Shaping a minibinder for the ParE toxin

An arginine stands out on one helix of the target, offering a binder both a charged tip and a long hydrocarbon stem beside a patch of nonpolar side chains. The target is ParE, the toxin of the parDE type II toxin-antitoxin system from Sporomusa.

Target sequence: MGMSKKYRIEIAPSAAKDLKEIIRFIARDNATAAQTLAKSIRDKINTVLTANPFLCTILLDYPALATAGYRRLAVHKHYSVLYVIVNSSVKIMHIWDNRRNWDLIE

Starting minibinder, 65 residues: MDWEDYQKLDEIALKIVASGKGYFNDKTNQLFKEMKKIVEEAGDDELYEMYKIFIEFIRELNEKE

Predicted starting complex, target first:
């Protein structure tokens, strides 16, 4: 069974708000730069998470997150998508600034 | 909420913001109609809440300048 399968992707309200805040901050000064960043994040999610979300490893360095099954997709130098896999679905839980304390994640 | 629906709203909102001020033209009006259509067809309360947030996002950026 070597065929690639597409995964359904959902986004939690918390992650949607995270992304909006990141994009809003940039868009206040440069709407084109905000479009470019948003597109790059969307493209990364659409290419990686729909095809094979298991390629990203579980966050073993953070035991509480690891136990919850969180995986990390780096989408930008400063931002990551945190998600879980449930059956055939991917649920995006956070868009996280890599420079922040990861213990603040719910 | 469905990621595909969310990303369509996000993309449209940013197109409207990038159009700049003076945006009651046919292209911008069509973009607002597309946002509304996506939300109405989805019938998803979480997506509708995000739609309201995107509308305020557009208004805030227009008022800033």

That arginine is target R42. The binder's first helix lies against it, its N-terminus pairs with a target strand, and its third helix follows the target from P13 to R28. All structures and binding outcomes here are computational estimates, and none has been measured.

What happens with W3Q and L61Q, when binder W3 nestles among target I9, I11, I45 and I92, and binder L61 meets target A27 and R28? The variant is expected to be a far weaker binder than the start, and it has no reliable pose. Losing the large ring is a likely cause, though the two changes cannot be separated.

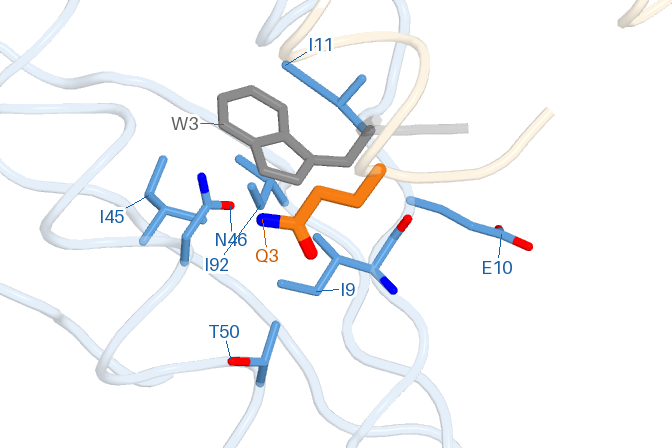
W3Q is laid onto the earlier pose near target I9, I11, I45 and I92, with the old side chain gray, the new one orange and target residues blue. Here and below, any dashes link polar atoms that lie close in one sampled model; some don't hold up in repeat predictions, and the text doesn't count them.

How do Y6L and F57M fare, replacing a tyrosine against target I11, A16 and L19 and a phenylalanine against target R24? Together they are predicted to boost binding, and this design becomes the current lead. Binder L6 keeps target I11 and A16 but gives up L19 and a hydrogen bond to the A16 backbone, while binder M57 reaches target K20 as well as R24. Slimmer side chains may let the helices settle more comfortably.

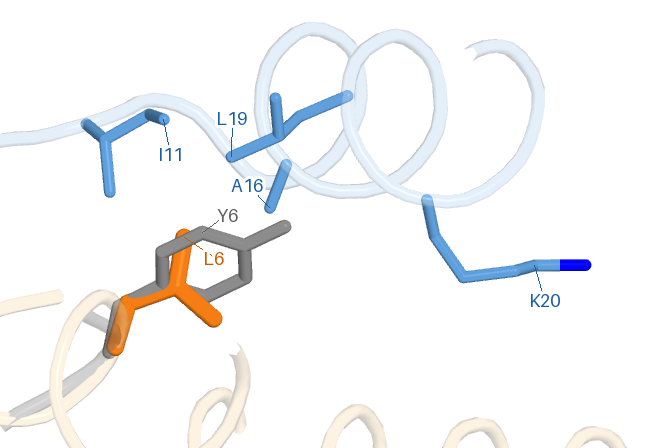
Y6L is shown beside target I11, A16, L19 and K20.

Binder A18 grazes target A31 and Q35, and binder E60 forms a salt bridge with target R24, so what follows from A18E and E60Q? The pair is predicted to be very harmful. No dependable pose emerges, perhaps because a charge pair is lost just as a new charge arrives beside a nonpolar alanine.

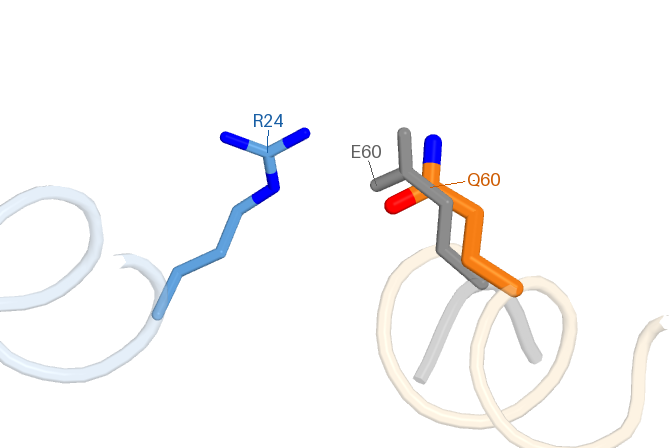
E60Q is overlaid on the earlier pose beside target R24.

What about L6E, E46D and E60K, at positions touching target I11 and A16, P13, and R24 respectively? This round is predicted to diminish binding sharply, leaving the binder's placement uncertain. Plausibly, glutamate is costly to bury on a nonpolar patch, and lysine repels the target arginine.

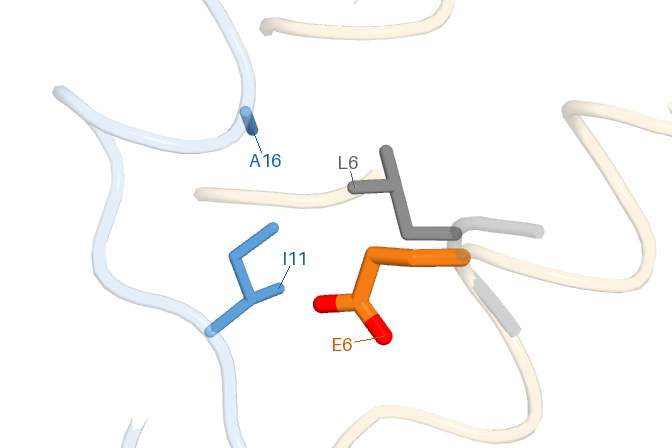
L6E is set onto the earlier pose near target I11 and A16.

Binder D10 pairs with target R42, and binder L14 rests on target I23, A34 and Q35. What do D10S and L14F do, together with L6A over target I11 and A16? A much weaker binder is expected, with no clear docking position. Alanine may leave a gap while phenylalanine crowds its neighbours.

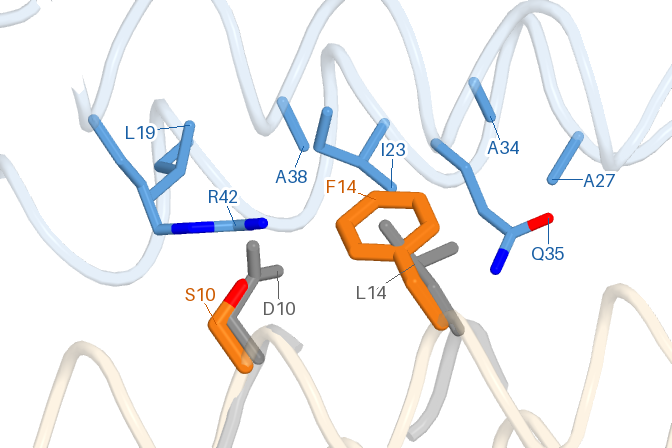
L14F and D10S are laid onto the earlier pose near target I23, A34, Q35 and R42.

How does the current lead respond to D2S, A18R and L61I, which alter a salt bridge to target R8, a light touch on target A31 and Q35, and a contact with target R28? Predicted binding falls steeply. Without a trustworthy pose, the contacts cannot say which change is responsible.

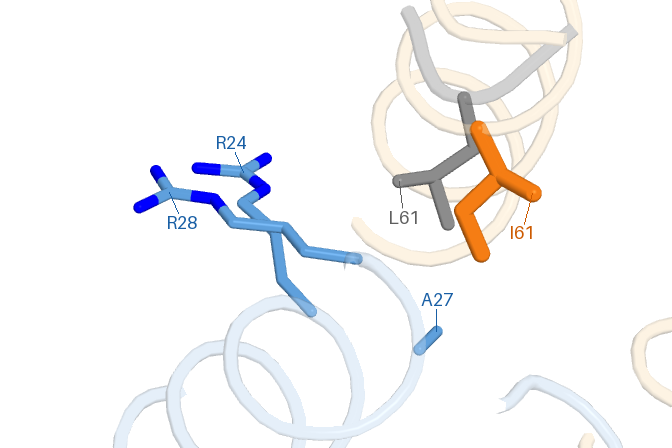
L61I appears with target R24, A27 and R28.

Along the binder's third helix, E46 meets target P13, F54 meets target K20, and K64 skims target R28. What comes of E46L, F54Y and K64R? The combination is predicted to be very harmful and yields no settled pose. Two of the changes look conservative, and the contacts leave so large a loss unexplained.

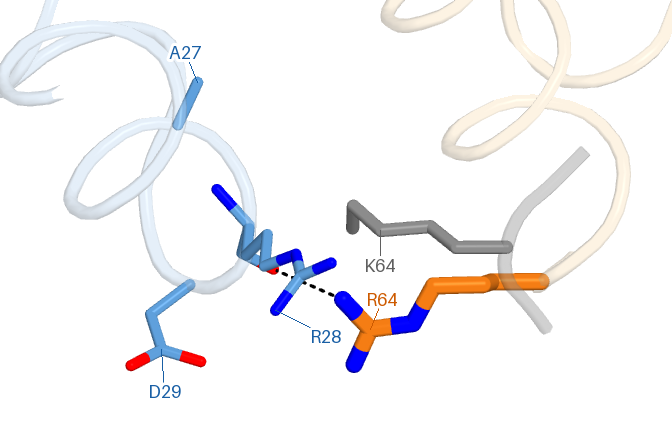
K64R appears with target A27, R28 and D29.

What if D2W and D10Y replace the aspartates paired with target R8 and R42, while F54Q replaces the ring against target K20? The result is expected to be a far weaker binder. Binder W2 lies along target R8, I9 and E10, Y10 leans on target R42, and Q54 finds no lasting partner. Binder E4 and E11 take over the salt bridges, but binder M50 and I53 lose target K17, suggesting a loosened third helix.

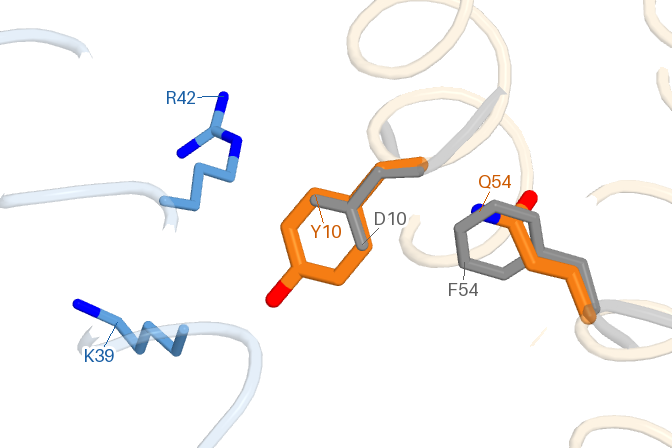
D10Y and F54Q are shown with target K39 and R42, the old binder laid onto the new pose.

Binder Q7 touches target R42 and hydrogen-bonds to target N46. How does Q7L fare alongside L6K and L14N, which replace leucines on the patches around target I11 and I23? These changes are predicted to diminish binding greatly, and no convincing pose remains. Putting polar groups on both nonpolar patches is a likely reason.

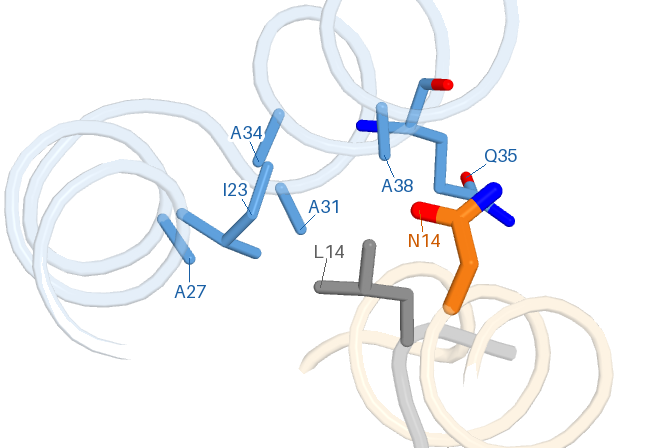
L14N is overlaid on the earlier pose near target I23, A34 and Q35.

Binder M1 shares a backbone hydrogen bond with target I11, E4 pairs with target K5, and L6 covers target I11 and A16. What do M1Q, E4D and L6Y bring? They are predicted to be very harmful, with no reliable placement. The starting design docks with tyrosine at position 6, so suspicion also falls on the lost methionine and the shortened acid.

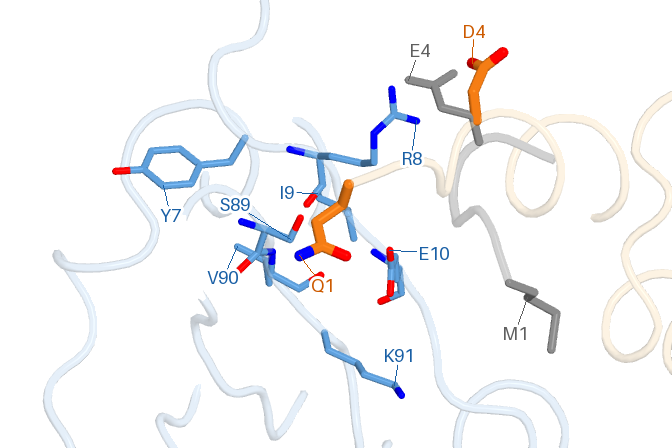
M1Q and E4D are set onto the earlier pose near target Y7, R8, I9 and E10.

What is the effect of E11R and L61F, where the old residues lie against target R42 and R28 respectively? A far weaker binder is expected. The pose is unresolved, but an arginine facing target R42 could be repelled, and the new ring may fit poorly.

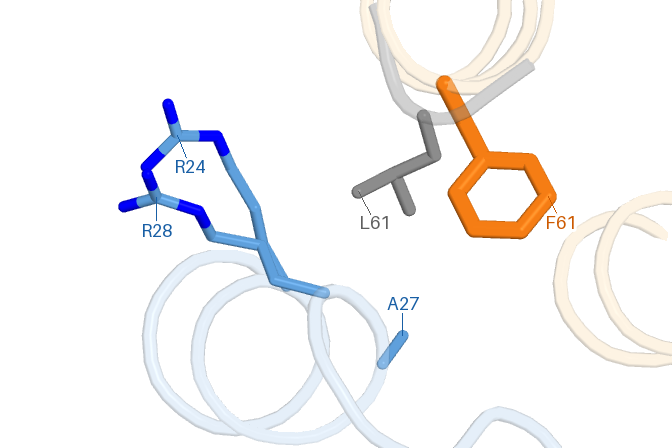
L61F is laid onto the earlier pose beside target R24, A27 and R28.

And what of D10L, E11L and A18I, which replace the salt bridge to target R42, the glutamate resting on that arginine, and the alanine brushing target A31 and Q35? This design is expected to be a stronger binder and becomes the current lead. Binder L10 reaches target L19 and I23, L11 lies on target A38, K39 and R42, and I18 settles against target A31 and Q35. Binder Q7 loses its hydrogen bond to target N46. A broader nonpolar face probably outweighs the lost polar bonds, though no single change can take the credit.

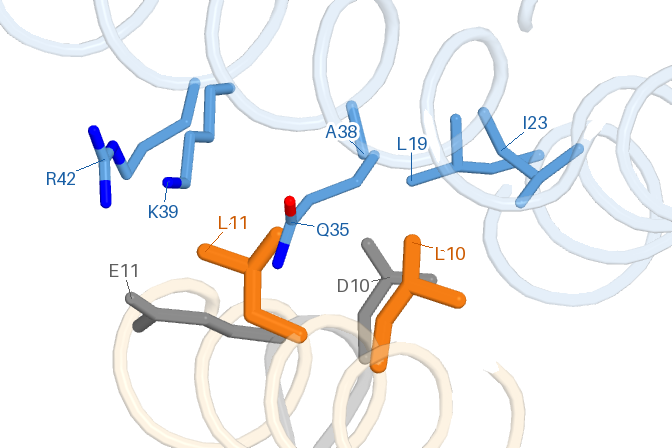
D10L and E11L are shown among target L19, I23, A38, K39 and R42.

Binder D2 pairs with target R8, K21 has no regular target partner, and I53 lies on target K17 and K20. What happens with D2S, K21R and I53S? The round is predicted to be harmless but no gain, so the current lead stays. Binder S2 just brushes target I9, R21 remains free, and S53 hydrogen-bonds to target K20, which may offset the lost contacts.

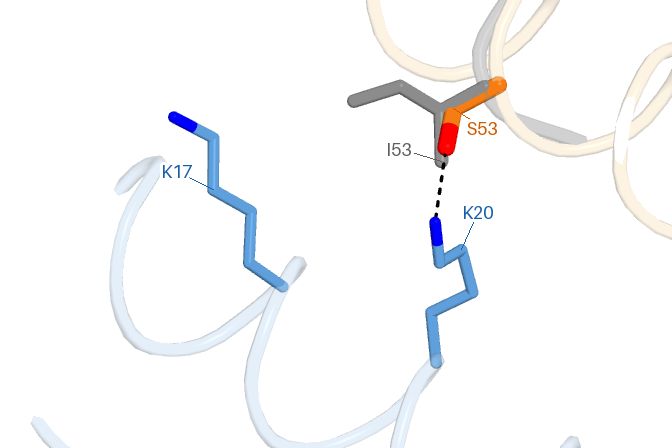
I53S appears beside target K17 and K20.

How does the same loop change, K21R, fare with L14I, over target I23, A34 and Q35, and K64E, at the fringe of target R28? Predicted binding is about the same, and the changes are not kept. Binder I14 holds target I23 and Q35 but not A34, while E64 gains a salt bridge to target R28. A small loss and a small gain may cancel, or neither may matter much.

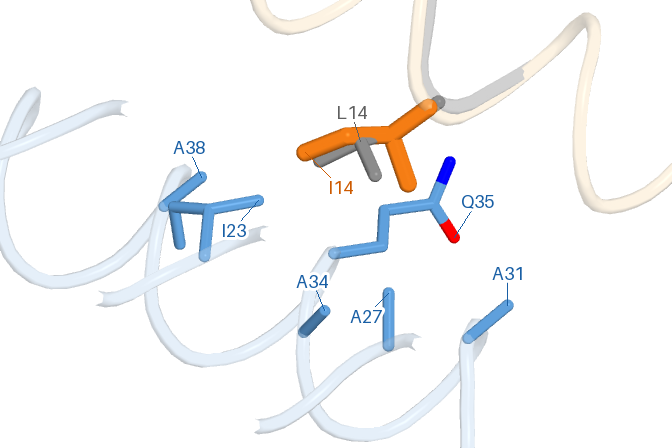
L14I is shown with target I23, A34 and Q35.

What do L14Q and E60G do to that contact around target I23 and the salt bridge with target R24? They are predicted to diminish binding severely. The binder shifts, with Q14 moving to target K39, G60 making no lasting contact, and M1 and W3 losing their backbone bonds to the target strand. Glutamine probably suits the nonpolar patch poorly, and glycine both removes a charge and tends to destabilize helices.

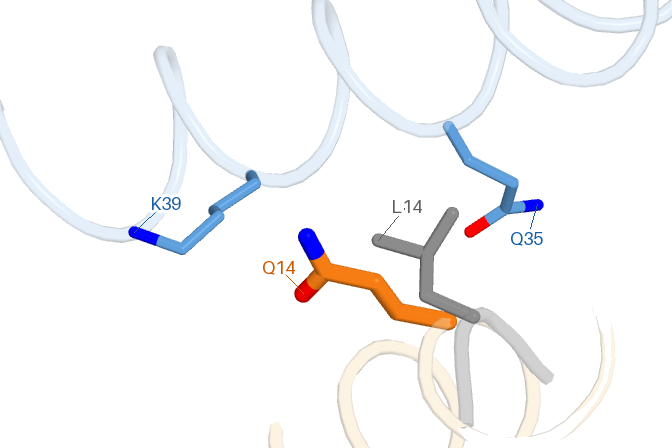
L14Q is shown with target Q35 and K39, the old binder laid onto the new pose.

In the current lead, binder E4 only skims target N46, and E46 rests on target P13. What follows from E4V and E46V? The pair is predicted to be very harmful. The binder docks differently, with V46 against target R42 and I45 and V4 lacking a steady partner. A new nonpolar spot may encourage a competing arrangement.

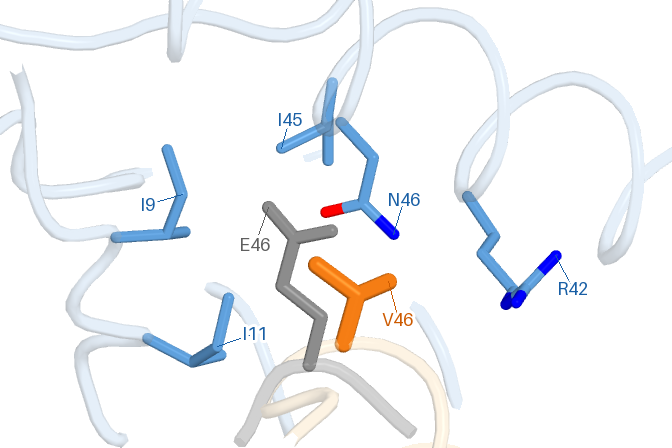
E46V is shown near target R42 and I45, the old binder laid onto the new pose.

The best design overall carries Y6L, D10L, E11L, A18I and F57M. It is expected to be a far stronger binder than the start, and its interface is modelled with confidence.

Final sequence: MDWEDLQKLLLIALKIVISGKGYFNDKTNQLFKEMKKIVEEAGDDELYEMYKIFIEMIRELNEKE

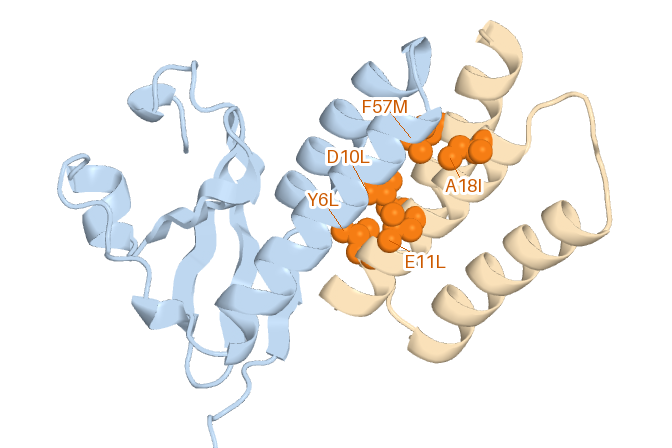
The whole final complex shows the target in pale blue and the binder in pale orange, with side chains that differ from the start as orange spheres.

The predictions favor a binder whose M1 and W3 pair through their backbones with target I11 and I9, the tryptophan ring lodged among target isoleucines. Along the first helix they favor an aliphatic face, with leucines at binder positions 6, 10 and 11, leucine or isoleucine at 14, and isoleucine at 18. This face covers target I11, A16, L19, I23, A31 and A38, and meets target R42 without needing a salt bridge. On the third helix, the favored design lays M57 across target K20 and R24, pairs E60 with target R24, and keeps E46 by target P13.

Binder positions 2, 21, 53 and 64 appear more forgiving. The changes to avoid, each judged only in combination with others, are polar residues at binder positions 1, 3, 6 and 14, a charge at 18, and replacement of E46, F54, E60 or L61.